An isoleucine formed the very tip of the target chain, closing a mostly hydrophobic site made of neighbouring strands and a helix. The target was an adenosylmethionine decarboxylase from an unclassified Caudoviricetes phage, and the binder was a nanobody. All structures and binding outcomes here came from computation, and none was measured.

Target: MENKQVSTEGVHIILELRVKEGKDFSGDNLKDFFYDLLKESNATIIDCKHFVFPNGASSGIFLLGESHLSWHYWIDDGYVSLDIYTCGDSFNHTKALSIVKEDFFVDDIKVLKRGINKHGVYKIKISSTI

Starting nanobody: QVQLVESGGGLVQAGGSLRLSCAASGYTDSIAVMGWFRQAPGKEREGVAAMILEFEFTLYADSVKGRFTISRDKGKNTVYLQMDSLKPEDTATYYCAAKLSTDEDPDFLHWGQGTQVTVSS

Backbone model:
């Protein structure tokens, strides 16, 4: 196995989510869901900082060896803004996205390829809404 | 230039199934998204399903969720639309479309010729 292939290339996935009926993500539940998602997706979790509001909503960020995952949960709207940014090639994006779809409707997704090469900053953006 | 060729359209009774195929050729390494659109006579073209190929992440219009499935062949640039529980309102010309990673326009710019799907009651 080689050292990590060091490059500036990263994959930044931005998701607009609505919680499916009957799912309870109040309190620590959403943090625990994302913890499990990261473990299933081969992420290296370094740390987590999060805050639970009195109504059970939350905001948080996982610091990863691969960069980060962060969320803001608007409990009264059933809405989660989710941000996953990873570098390298070890993170399993396909698995992570499949886990998200089990419990959330995805209203919007954006994928940005970020970094620099010999021609400057990447300008790759992939968006798909139907 | 990328070329998209649809096949699999036809006439089917309500409740039936059809499977559409879209084969892509030319510049296929640059294809980021493949999707299916449809247009009925006198109506605007509407999105049906799409896949972000890198992650095989799928999106569906509300009108087809649970009935239609977009899929692909591994290692090939062919996508499929499995259409189950078909209704007369699914009658339309179905188009395959693609976005390339090199496209500057956010819209789908690359389109097939279309294949007709007719669902009789």
């Amino acid at each position: 196995m080689e050292n990590k292939q060091v490059s500036t290339e990263g994959v930044h996935i931005i998701l607009e989510l609505r919680v499916k009926e009957g799912k309870d993500f109040s309190g620590d539940n959403l943090k625990d869901f994302f913890y499990d998602l990261l473990k299933e997706s081969n992420a290296t979790i370094i740390d987590c900082k999060h805050f639970v509001f009195p109504n059970g909503a939350s905001s948080g960020i996982f610091l990863l060896g691969e960069s980060h995952l962060s969320w803001h949960y608007w409990i009264d709207d059933g809405y989660v803004s989710l941000d996953i940014y990873t570098c390298g090639d070890s993170f399993n994006h396909t698995k992570a996205l499949s886990i998200v779809k089990e419990d959330f409707f995805v209203d919007d997704i954006k994928v940005l390829k970020r970094g620099i090469n010999k021609h400057g900053v990447y300008k790759i953006k992939i968006s798909s809404t139907i | 230039q990328v070329q998209l060729v649809e096949s699999g359209g036809g006439l089917v009774q309500a409740g039936g199934s059809l499977r559409l195929s879209c084969a892509a050729s030319g510049y296929t390494d640059s294809i980021a998204v493949m999707g299916w659109f449809r247009q009925a006579p006198g109506k605007e073209r509407e999105g049906v399903a799409a896949m972000i190929l890198e992650f095989e992440f799928t999106l569906y219009a509300d009108s087809v969720k649970g009935r239609f499935t977009i899929s692909r062949d591994k290692g090939k640039n062919t996508v499929y639309l499995q259409m189950d529980s078909l209704k007369p309102e699914d009658t339309a010309t179905y188009y395959c479309a693609a976005k390339l990673s090199t496209d500057e326009d956010p819209d789908f710019l690359h389109w097939g010729q279309g294949t007709q799907v007719t669902v009789s009651s």

Numbering ran sequentially along each chain, without an antibody scheme. Initially, CDR2 supplied most of the interface. Its F55 and F57 lay against the target's helix and strands around L97, I109 and V111, while E54 formed a salt bridge with target K113 and T58 hydrogen-bonded to target K101. Each design was compared with the best one so far, called the parent.

F55Y+S101W was predicted to improve binding and became the parent. In CDR3, the small S101 had only grazed target I124, whereas tryptophan spread across V111, K113, I124 and I126, plausibly burying more nonpolar surface. In CDR2, Y55 kept the phenylalanine's contacts with target H93, L97 and V111 but lost I13 and the hydrogen bond to T94. The contacts pointed to the tryptophan, though neither mutation was tested alone.

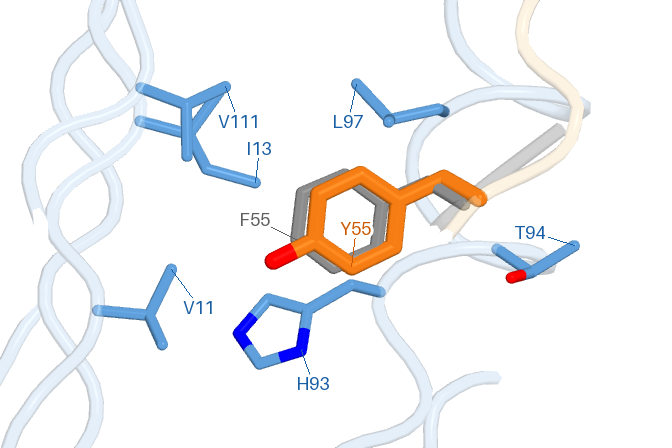
F55Y near target I13, H93, T94, L97 and V111, with the old side chain gray, the new one orange and target residues blue. Dashes in these pictures mark polar contacts in a single prediction; the discussion ignores those that don't recur across predictions.

With A50Q+I52W+L100V, predicted affinity increased again, and all three were carried forward. The pose shifted. In CDR2, A50 had scarcely reached the target's tail, but glutamine lay against T129 and I130 and hydrogen-bonded to the I130 backbone. W52 extended the isoleucine's contact with target I109 to V111 and S127 through T129, so its broad ring seemed to bridge strand and tail. In CDR3, V100 made a backbone hydrogen bond to target S127, where leucine had made no lasting contact. Binder Y55 also regained its bond to T94.

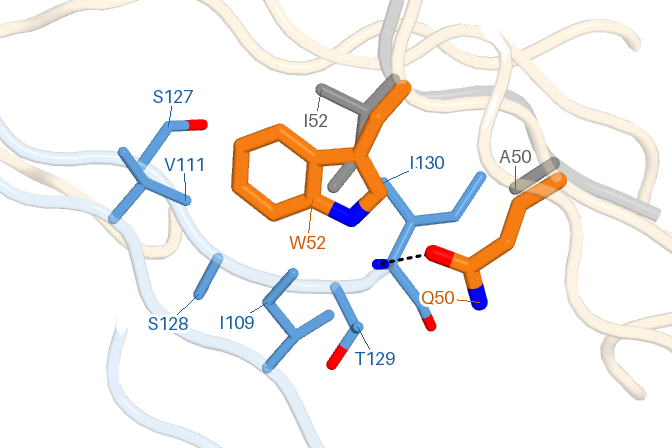
I52W and A50Q beside target I109, V111 and S127 through I130.

The CDR3 pair D105Y+F108A was predicted to bind better and was kept. D105 had made no stable contact, while tyrosine rested on target I126, a more natural partner for a ring than for a carboxylate. Binder position 108 stayed off the target before and after. The unchanged D107 gained hydrogen bonds to the side chain and backbone of target S128, suggesting that the loop had settled differently.

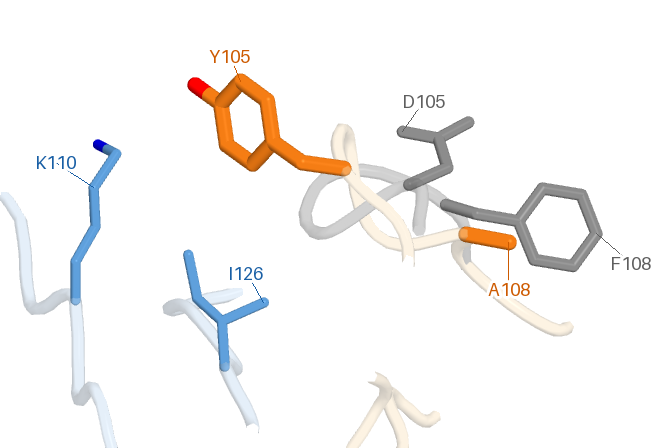
D105Y and F108A with target K110 and I126, the old binder laid onto the new pose.

Y55F+W101S, which restored two starting residues, was predicted to impair binding severely. F55 picked up target I13 and V111, but serine gave up the tryptophan's coverage of V111, K113 and K125 through S127. Binder T102 lost its backbone pairing with target I126, and Y105 left that residue too. W101 therefore probably helped hold the surrounding loop in place.

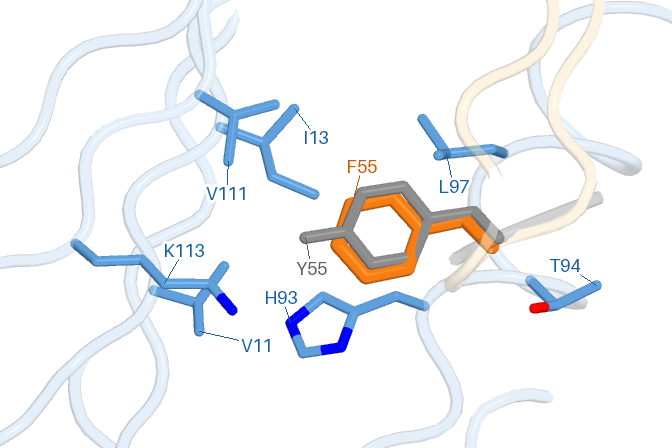
Y55F among target I13, H93, T94, L97 and V111.

Predicted affinity decreased with K99H+D103W in CDR3. Histidine retained the lysine's hydrogen bond to the target T129 backbone and its contact with I130, but lost the bond to S128, perhaps for lack of reach. W103 lay along target K123 through K125, which aspartate had at most brushed. That extra contact brought no net gain, and binder Y55 lost its bond to T94.

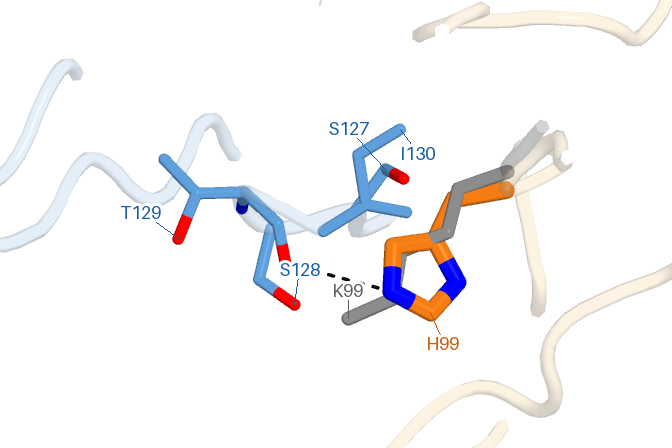
K99H beside target S127 through I130.

Q50L+D107N was predicted to be very harmful. No reliable pose emerged, so the new contacts could not be read. In the parent, Q50 had hydrogen-bonded to target I130 and D107 to S128. Leucine had no polar group to offer, and asparagine removed a charge, either of which could have loosened the hold on the tail.

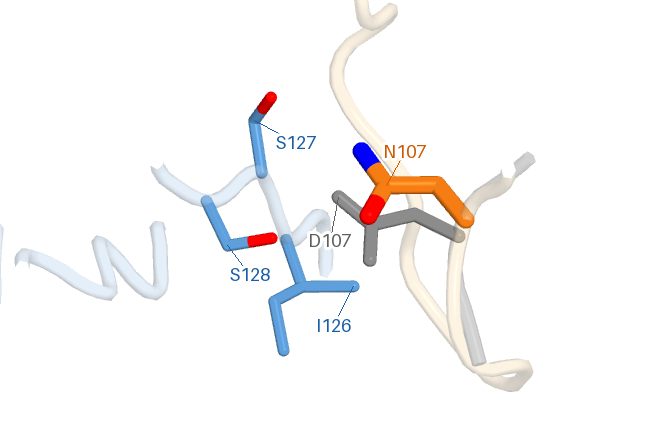
D107N near target I126, S127 and S128, the variant laid onto the parent's pose.

G35T+Q50F was also predicted to bind far worse. F50 touched target I109, S128 and I130 but could not reproduce the glutamine's hydrogen bond. In CDR1, threonine lost the glycine's faint contact with I130. The pose moved, and binder V33 and F37 both came away from I130, suggesting that the added bulk disturbed the niche around the chain end.

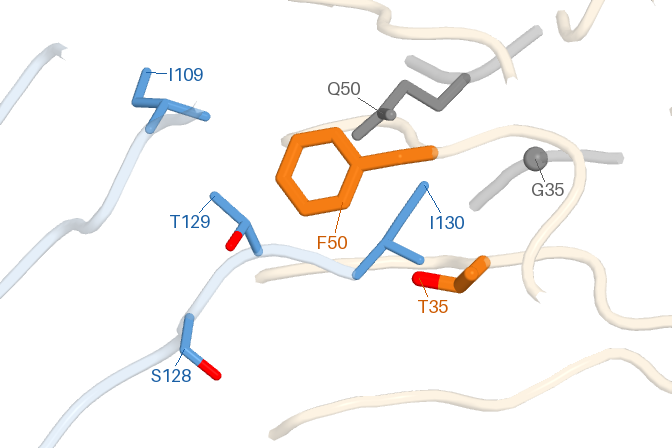
Q50F and G35T with target I109, S128, T129 and I130.

For W52L+V100N+D107E, predicted affinity fell sharply. Leucine only skimmed target I109, V111 and S127, where tryptophan had made firm contact. Despite keeping the charge, the longer E107 lost the aspartate's hydrogen bonds to target S128. N100, like valine, hardly met the target, so the lost ring and lost bonds were the likelier causes.

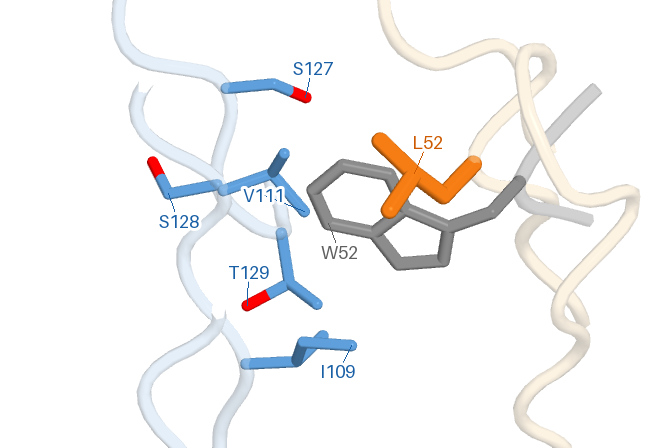
W52L facing target I109, V111 and S127 through T129.

F57S+T102S was predicted to impair binding greatly. F57 had lain against target L97, K101 and I109. Serine still touched L97 and hydrogen-bonded to K101, but it lost I109, and binder T58 lost a bond to K101. S102 preserved the threonine's backbone pairing with target I126, which directed suspicion toward the missing aromatic ring.

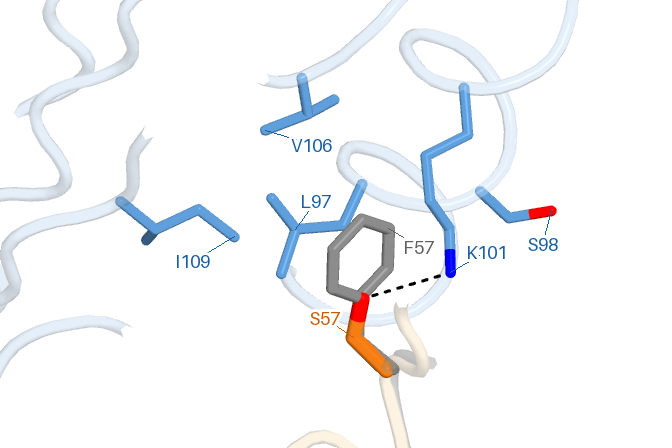
F57S near target L97, K101, V106 and I109.

A large drop in predicted affinity followed M34L+K99Y+V100Y, and the model gave no trustworthy arrangement of the complex. In the parent, M34 and V100 had been marginal contacts, while K99 engaged target S128, T129 and I130. Adjacent tyrosines might have crowded the tail, but there were no contacts to confirm this.

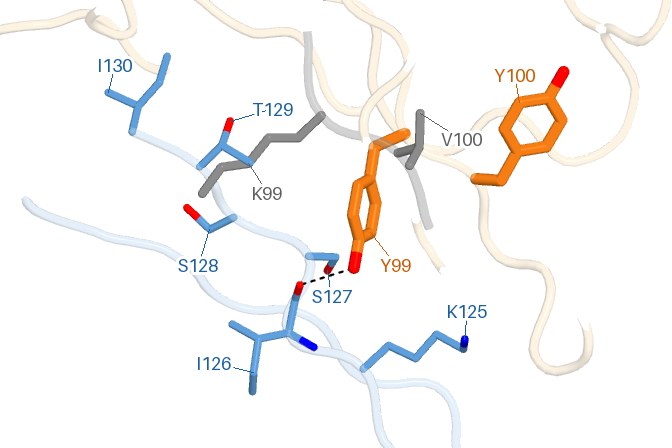
K99Y and V100Y beside target K125 through I130.

V33Y+L59H+D103W was predicted to be strongly harmful, again without a dependable pose. Binder V33 had touched target I130, L59 had touched V106, and D103 had been peripheral. Enlarging one aliphatic contact and making the other polar could each have spoiled the fit, but the cause remained unresolved.

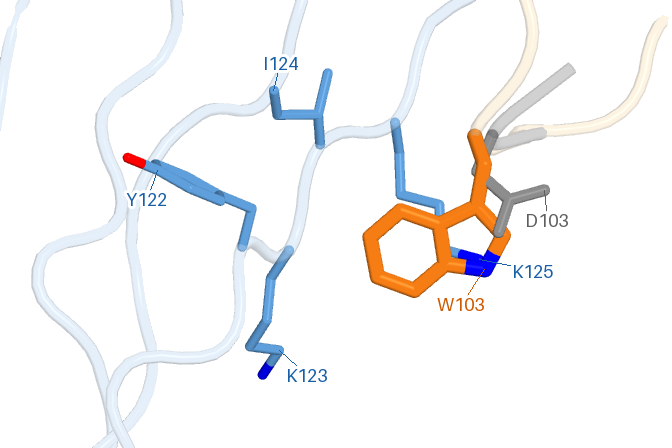
D103W near target Y122 through K125, the variant laid onto the parent's pose.

G35E+L109Y was predicted to bind much worse. Binder L109 had rested on target I130, with G35 just within reach of it. In the shifted pose, both replacements merely brushed S128, and binder V33 and F37 lost I130 as well. The space around that isoleucine seemed ill suited to added charge or bulk.

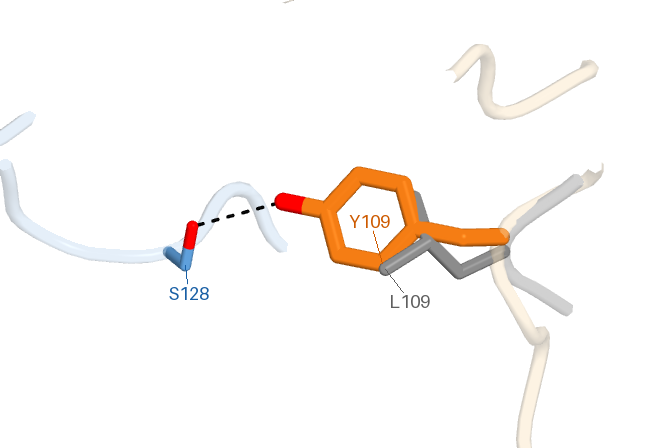
L109Y near target S128, the old binder laid onto the new pose.

With F57S+D103T, predicted affinity decreased steeply. Serine kept only target L97 from the phenylalanine's contacts, while T103 stayed as marginal as aspartate beside target I124 and K125. Two different pairings had now implicated F57S, strengthening the case for a ring there.

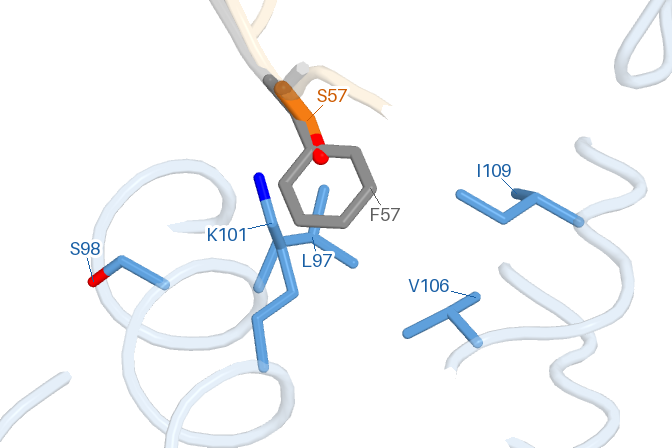
F57S with target L97, K101, V106 and I109.

W52I+F57W+Y105F was predicted to impair binding markedly. I52 retained only target I109 from the tryptophan's broad footprint, and F105 lost the tyrosine's contact with I126. W57 reached target I13, H93 and T94 while keeping L97 and I109, but binder Y55 lost its hold on the helix. The larger ring appeared to have taken its neighbour's place.

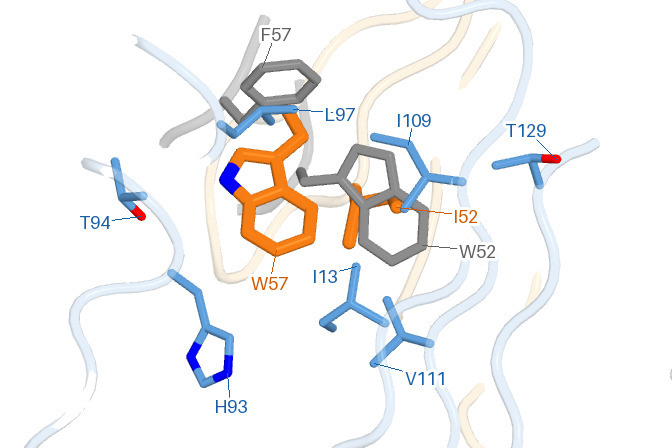
F57W and W52I among target H93, T94, L97, I109, V111 and T129.

K99L+D103E+L109I was predicted to be highly harmful. Leucine still touched target I130 but could not make the lysine's hydrogen bonds to S128 and T129, and binder D107 lost a bond to S128 too. The new I109 kept the leucine's contact with I130. E103 gained a salt bridge to target K123, which apparently did not compensate for the weakened polar network.

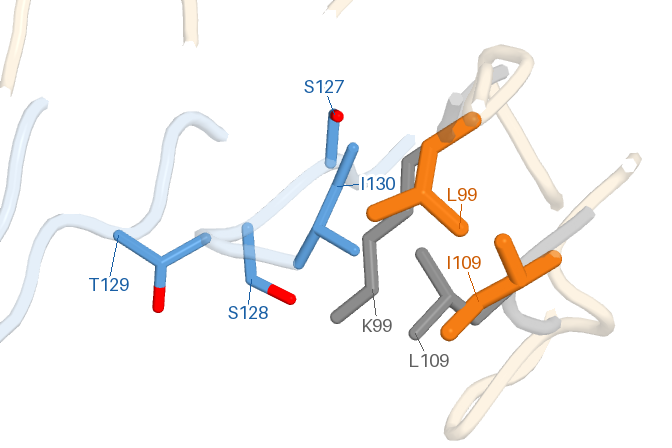
K99L and L109I beside target S127 through I130.

The best design overall was the parent established by D105Y+F108A, carrying A50Q+I52W+F55Y+L100V+S101W+D105Y+F108A. It was predicted to bind far better than the start, with moderate confidence in its modelled interface.

Final nanobody: QVQLVESGGGLVQAGGSLRLSCAASGYTDSIAVMGWFRQAPGKEREGVAQMWLEYEFTLYADSVKGRFTISRDKGKNTVYLQMDSLKPEDTATYYCAAKVWTDEYPDALHWGQGTQVTVSS

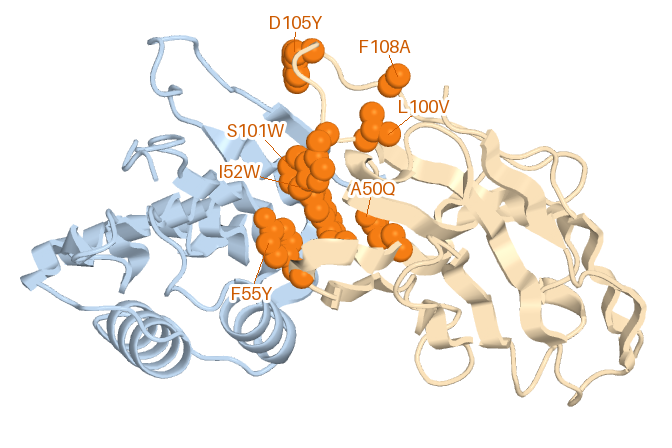
The final complex, with the target pale blue, the binder pale orange and side chains that differ from the start as orange spheres.

Because mutations always came in groups, their individual roles remained inferences. The predictions favored broad aromatic cover of the target's strands: binder W52 across I109, V111 and the tail, W101 across V111 and I126, and Y105 on I126. Against the helix, they favored Y55 beside F57, and they disfavored designs with serine or tryptophan at 57. The target's tail called for hydrogen bonds from binder Q50, K99 and D107, with V33, F37 and L109 cradling I130 and glycine leaving room at 35. The changes to avoid were shrinking either tryptophan, replacing those polar side chains, crowding I130, or trading central contacts for peripheral ones at binder position 103.